# Nanobody substitutions at a strand and loop of acylphosphatase

A glutamate on a strand of acylphosphatase from *Borrelia garinii* subsp. *bavariensis* marked the site of this design, between a polar loop and further strand residues lying near a helix. All structures and binding effects described here were computed and would need confirmation by experiment.

Target sequence: MYKQQYFISGKVQGVGFRFFTEQIANNMKLKGFVKNLNDGRVEIVAFFNTNEQMKKFEKLLKNGNKYSNIENIEKKTLDENYPFQFNNFKIYY

Starting nanobody (VHH), numbered sequentially: DVQLQASGGGSVQAGGSLRLSCVASQNIDDLFSMGWYRQVPGSQRERVALISGSNITYAGSVEGRFTISRDNAKNSIYLQMNNLKPEDSAVYYCRANYFGVYWGQGTQVTVSS

In silico complex, binder last:
Amino acid sequence: MYKQQYFISGKVQGVGFRFFTEQIANNMKLKGFVKNLNDGRVEIVAFFNTNEQMKKFEKLLKNGNKYSNIENIEKKTLDENYPFQFNNFKIYY
Amino acid sequence: DVQLQASGGGSVQAGGSLRLSCVASQNIDDLFSMGWYRQVPGSQRERVALISGSNITYAGSVEGRFTISRDNAKNSIYLQMNNLKPEDSAVYYCRANYFGVYWGQGTQVTVSS
């Protein structure tokens, strides 16, 4: 189980980026969430069963949608003490 | 680690042109973004131009005068700087993002009136 947290900076709010992320995650049957942060970043938490699944998600995320402009992606591995569990992948508002 | 080597700085008179180059140590198609930033002494680095996927962004102060481009075969990006002004004088840095930020060595651009 790979648990990853991503922080996405750039032109990523108000351009359909959360919907784009949700579409990828649902197609891959991932669990987690995506939400806008008050500082203009997008936060993504996603749980993966394999390293290959994780790398595929990251490659699709990198391409972005037509209207986004990614300046930074920062990644943090979440450990077993991370308290939240997910049954699906949701956009949080 | 992404290693970046920037070059092409120099001195020119106002109205002149320079072209900066930056070579990456890995395939630039794998990076999340690449771009150019600049810094004058006593100030923070500011974004000049950024490539992210197929999208390009410029700072307002350089739009229409500067053009960023990429050459995947040479693992390079370029900054064509036309109609240079004294306020464009700075150290220019190549920058990449790939789960972390990586900077090249600075290259000095000096524009005299």

That glutamate, target Glu71, formed a salt bridge with nanobody Arg47 and touched Ser33 and Leu50. CDR2 faced the target loop around Asn69, while Phe32 in CDR1 and Phe99 in CDR3 flanked target Ile73. Every substitution below was made in the nanobody and compared with the running best.

## Round 1: Ile56 to Thr

Ile56 to Thr, in CDR2, was predicted to improve binding and was carried forward. Either side chain only grazed target Asn69, so the benefit was probably indirect. Nearby, Ser52 exchanged packing against Asn69 for a hydrogen bond, and the Asn55 backbone also bonded to Asn69. Phe99 additionally reached target Glu74.

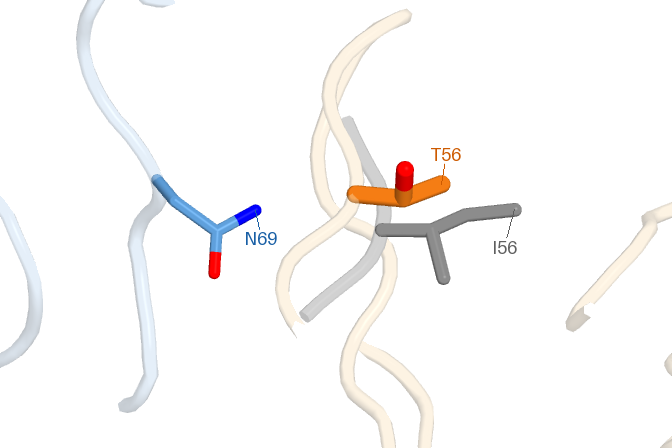
Ile56 to Thr beside target Asn69, with the old side chain gray, the new one orange and the target blue. Only one of the repeated predictions is pictured each time, with dashes for its possible hydrogen bonds; the discussion ignores those that don't recur across predictions.

## Round 2: Asn55 to Lys

Asn55 to Lys gave a far poorer predicted binder, with no reliable pose. This CDR2 asparagine had hydrogen-bonded to the backbone of target Asn65 and Ser68, a spacing that may suit a short amide better than a longer side chain.

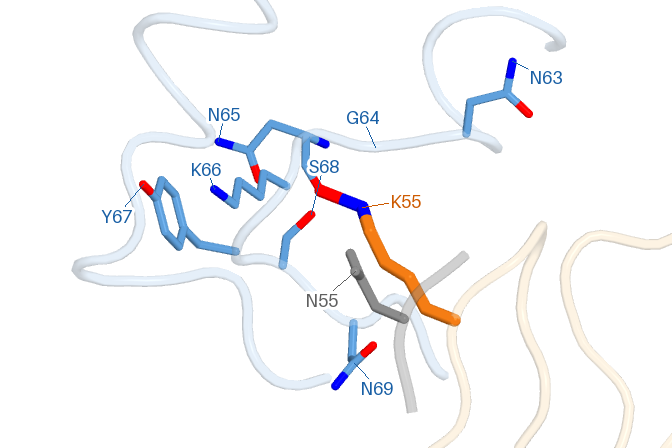
Asn55 to Lys near the target loop from Asn63 to Asn69.

## Round 3: Ser52 to Gly, Ser54 to Lys, Asn55 to Lys

These CDR2 substitutions were together computed to be very unfavorable, leaving the pose uncertain. Glycine removed the hydroxyl of Ser52, which had bonded to target Asn69 and the Ile70 backbone; Ser54 had no lasting contact. Lys55 had already been damaging alone, so the others' share was unclear.

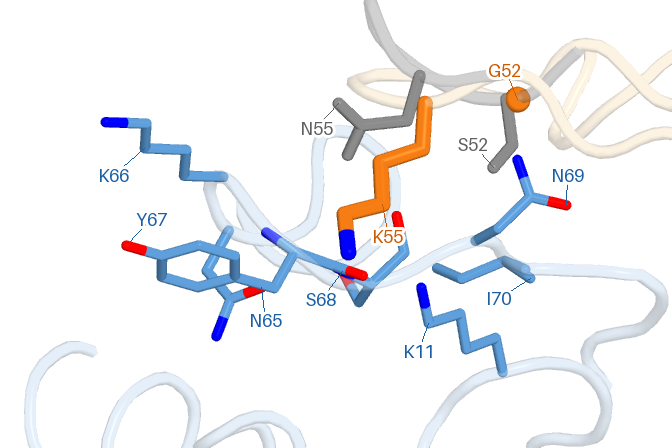
Asn55 to Lys and Ser52 to Gly, overlaid on the earlier pose, near target Asn65 to Ile70.

## Round 4: Phe32 to Tyr

Changing Phe32 to Tyr was predicted to impair binding severely, and no dependable pose emerged. The phenyl ring had rested against target Lys62 and Ile73. Sensitivity to a mere hydroxyl suggested a closely fitted, nonpolar contact.

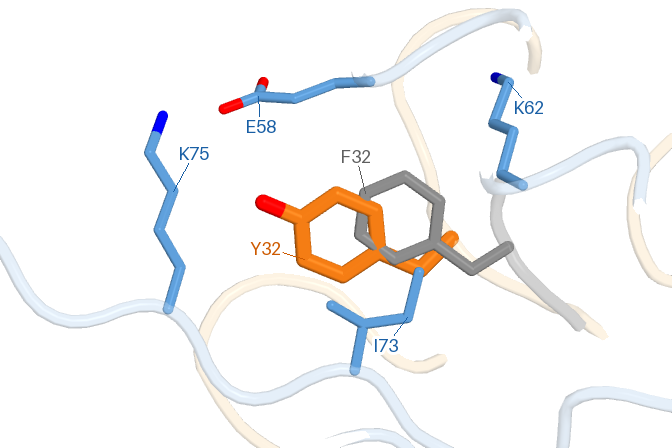
Phe32 to Tyr with target Glu58, Lys62, Ile73 and Lys75.

## Round 5: Thr57 to Leu, Asn97 to Gln, Phe99 to Val

This variant was a much poorer predicted binder and could not be placed confidently. Thr57 had touched target Asn69, and Asn97 had bonded to Asn72 and the Ile73 backbone. Phe99 had spanned target Tyr6, Glu58 and Ile73 to Lys75, a surface valine could hardly cover, although no substitution was isolated.

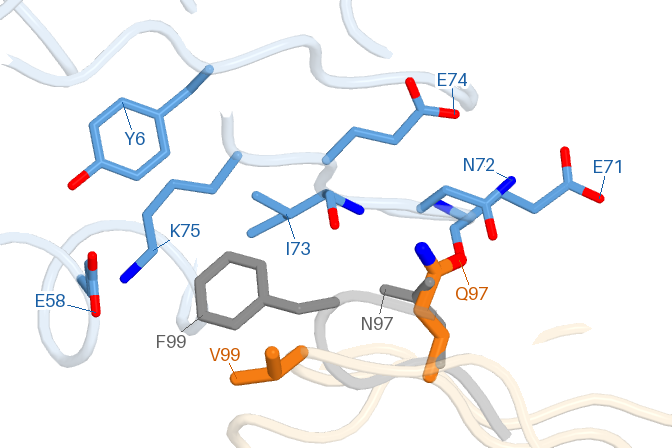
Phe99 to Val and Asn97 to Gln, overlaid on the earlier pose, near target Tyr6, Glu58 and Glu71 to Lys75.

## Round 6: Asp30 to Gln, Phe32 to Met, Asn55 to Tyr

The combination was computed to be unfavorable, with an unresolved pose. Asp30, in CDR1, had only brushed target Lys62. Losing the Phe32 ring or the Asn55 amide seemed likelier to matter, but the effects were inseparable.

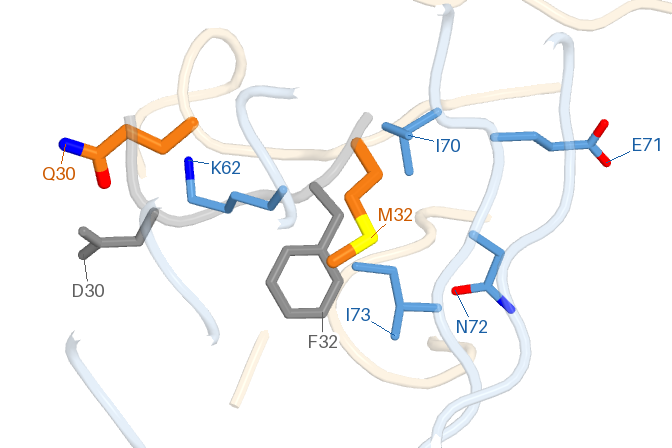
Phe32 to Met and Asp30 to Gln near target Lys62 and Ile70 to Ile73.

## Round 7: Ser54 to Lys

On its own, Ser54 to Lys was predicted to impair binding. The serine had no persistent target contact and the variant had no trustworthy pose, so contacts offered no explanation.

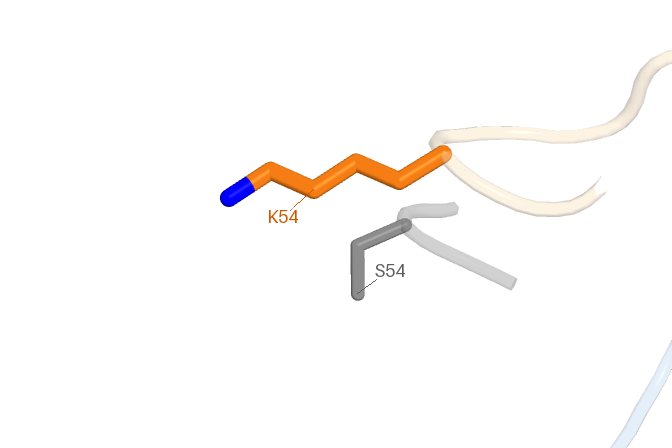
Ser54 to Lys, with no target residue close enough to draw.

## Round 8: Phe32 to Trp

Phe32 to Trp made a poorer predicted binder whose placement was uncertain. The larger indole may have fitted poorly where phenylalanine met target Lys62 and Ile73.

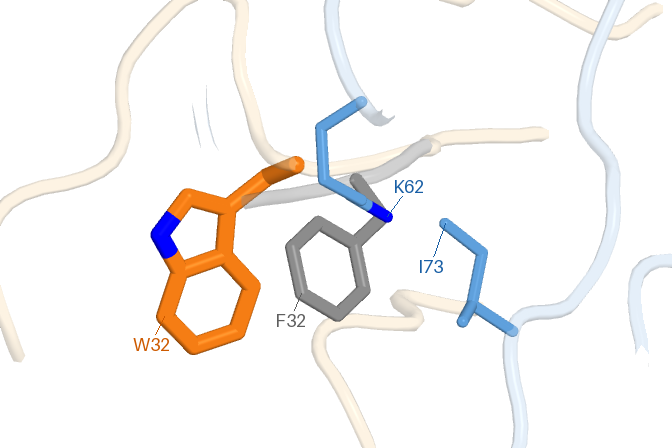
Phe32 to Trp beside target Lys62 and Ile73.

## Round 9: Leu31 to Ile, Ser33 to Thr, Leu50 to Tyr

Together these were computed to be strongly unfavorable, and no convincing pose remained. Leu31 had been marginal to target Lys62, whereas Ser33 and Leu50 both lay against Glu71, with Ser33 bonding to its backbone. Added bulk at either position might have crowded the glutamate.

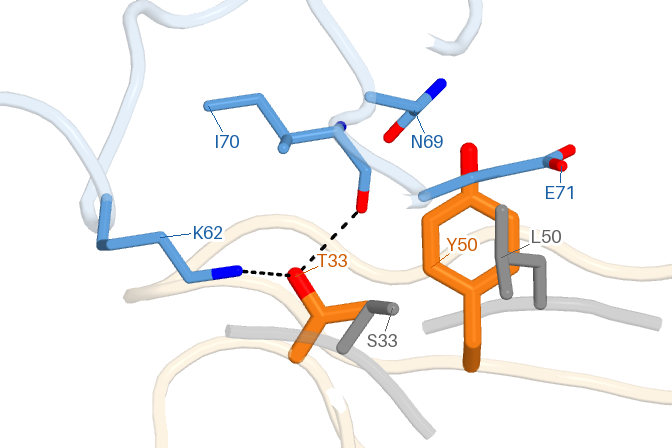
Ser33 to Thr and Leu50 to Tyr near target Lys62 and Asn69 to Glu71.

## Round 10: Thr56 to His

Thr56 to His was predicted to impair binding greatly and left the complex ill-defined. Threonine's faint contact with target Asn69 did not account for this; an imidazole ring may have disturbed the shape of CDR2.

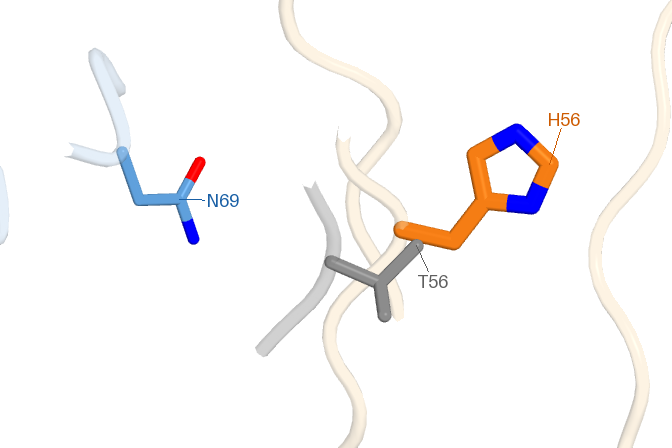
Thr56 to His beside target Asn69.

## Round 11: Ser33 to Asp

With Ser33 changed to Asp, the nanobody was a far poorer predicted binder, lacking a reliable pose. Aspartate could not replace the serine as a hydrogen-bond donor, and its larger, charged side chain probably clashed with or repelled target Glu71.

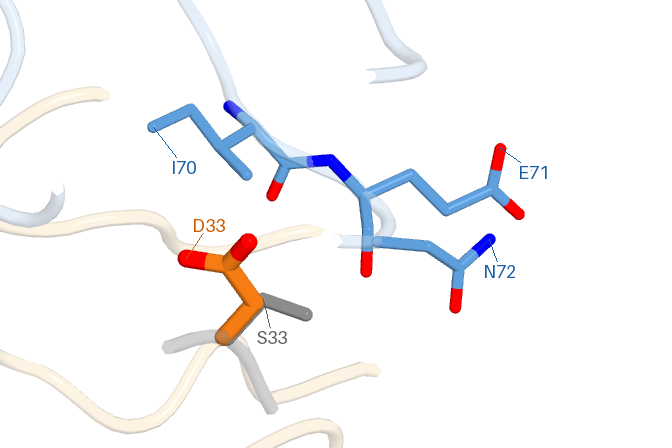
Ser33 to Asp, overlaid on the earlier pose, near target Ile70, Glu71 and Asn72.

## Round 12: Gly53 to Ser, Ser54 to Lys, Gly100 to Arg

This set was predicted to improve binding greatly and became the running best. Gly53 had only skimmed target Lys62 and Asn63, but Ser53 hydrogen-bonded to Asn69 and the Ile70 backbone. Lys54 lay along target Lys66, bonded through its backbone to Asn69, and reached the backbone of Asn63, Asn65 and Ser68, whose carbonyls suit an ammonium group. Arg100, in CDR3, only grazed target Ile73.

Elsewhere, Phe99 gained backbone-to-backbone hydrogen bonds with target Ile73 and Lys75, Ser52 left Ile70 for Glu71, and framework Tyr37 lost its hydrogen bond to Glu71. Since Lys54 alone had been unfavorable, it probably depended on its partners, perhaps on Ser53 positioning the loop. None could be credited individually.

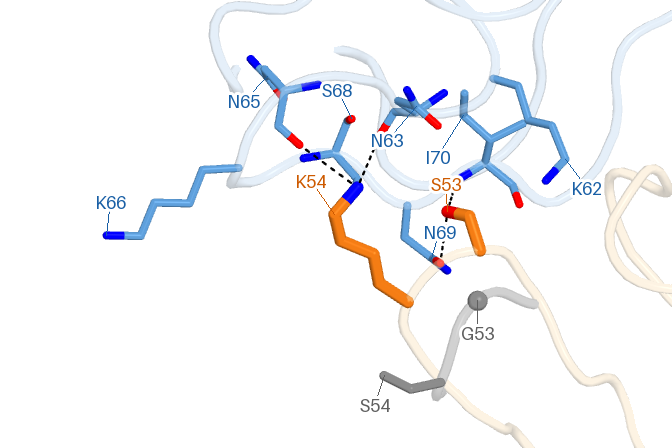
Gly53 to Ser and Ser54 to Lys, with the old nanobody overlaid on the new pose, near target Asn63, Asn65, Lys66 and Ser68 to Ile70.

## Round 13: Met34 to Ile

Met34 to Ile, in CDR1, was computed to be favorable and was retained. Neither residue made steady contact with the target, leaving the gain unexplained. Isoleucine might have better supported neighboring Phe32 and Ser33 from within the nanobody.

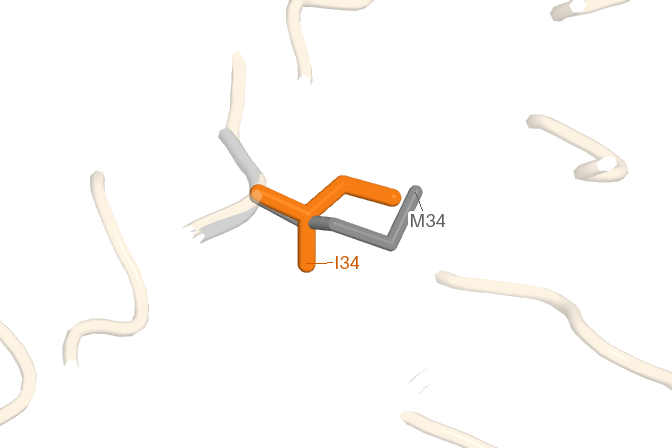
Met34 to Ile, with no target residue within drawing range.

## Round 14: Phe32 to Trp

In the updated background, Phe32 to Trp was predicted to impair binding severely. Tryptophan kept target Lys62 and Ile73 and also reached Leu61 and Ile70, but Lys54 lost its packing against target Lys66. Broader contact apparently did not mean a better fit.

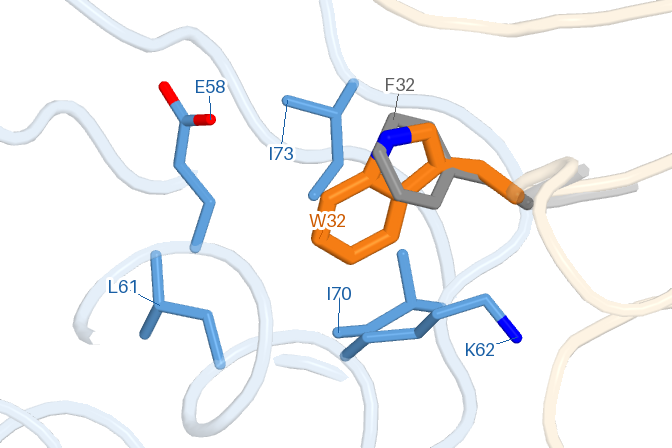
Phe32 to Trp among target Glu58, Leu61, Lys62, Ile70 and Ile73.

## Round 15: Phe32 to Leu

Phe32 to Leu also yielded a much poorer predicted binder. Leucine still touched target Lys62 and Ile73, yet Phe99 lost its backbone hydrogen bond with Ile73. The position seemed to need phenylalanine's particular shape as well as its hydrophobicity.

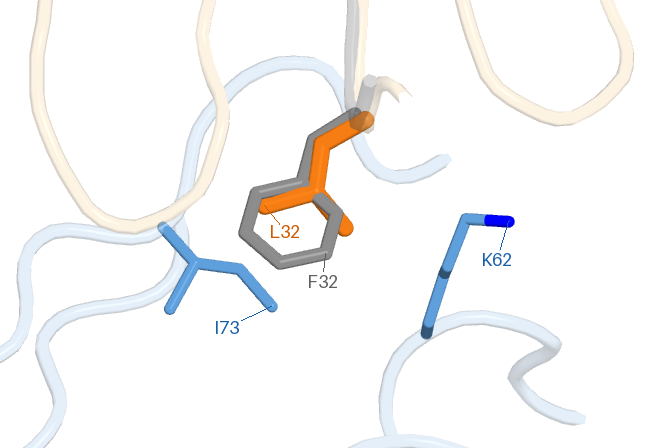
Phe32 to Leu beside target Lys62 and Ile73.

## Round 16: Phe32 to Leu, Ser33 to Asp, Ser52 to Arg

This combination was computed to be highly unfavorable, with no credible pose. Ser52 had bonded to target Asn69 and touched Glu71, where arginine might have lacked room. Leu32 and Asp33 had each been damaging alone, so arginine's effect remained unknown.

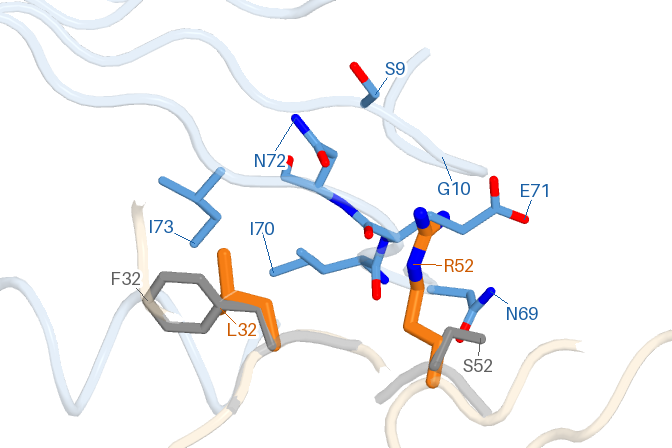
Ser52 to Arg and Phe32 to Leu, overlaid on the earlier pose, near target Ser9, Gly10 and Asn69 to Ile73.

## The resulting design

The best design came from round 13 and carried Ile34, Ser53, Lys54, Thr56 and Arg100. It was a far better predicted binder than the starting nanobody, with a confidently modelled interface.

Final sequence: DVQLQASGGGSVQAGGSLRLSCVASQNIDDLFSIGWYRQVPGSQRERVALISSKNTTYAGSVEGRFTISRDNAKNSIYLQMNNLKPEDSAVYYCRANYFRVYWGQGTQVTVSS

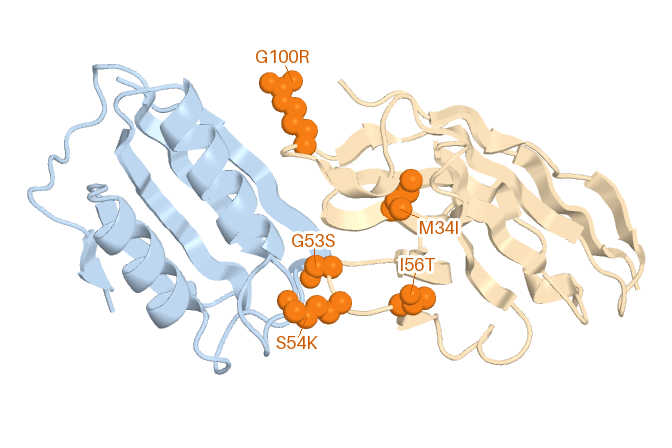
The final complex, with the target pale blue, the nanobody pale orange and the side chains that differ from the start as orange spheres.

## What the predictions favor

Against target Lys62 and Ile73, the predictions favored phenylalanine at nanobody position 32. Along the target strand, the best model used Arg95 and Asn97 to hydrogen-bond with Asn72, and Phe99 for broad packing and backbone pairing. Target Glu71 was met by positively charged Arg47, Leu50 and a small hydroxyl at position 33. These framework and CDR3 residues were never varied singly, so their roles rest mainly on modelled contacts.

The target loop from Asn63 to Asn69 favored hydrogen-bonding CDR2 residues: serines at 52 and 53, asparagine at 55, and lysine at 54 when accompanied by Ser53 and Arg100. Thr56 and Ile34 helped with little or no direct contact.

The predictions argued against tyrosine, tryptophan or leucine at 32, aspartate at 33, lysine at 55, histidine at 56, and lysine at 54 introduced alone.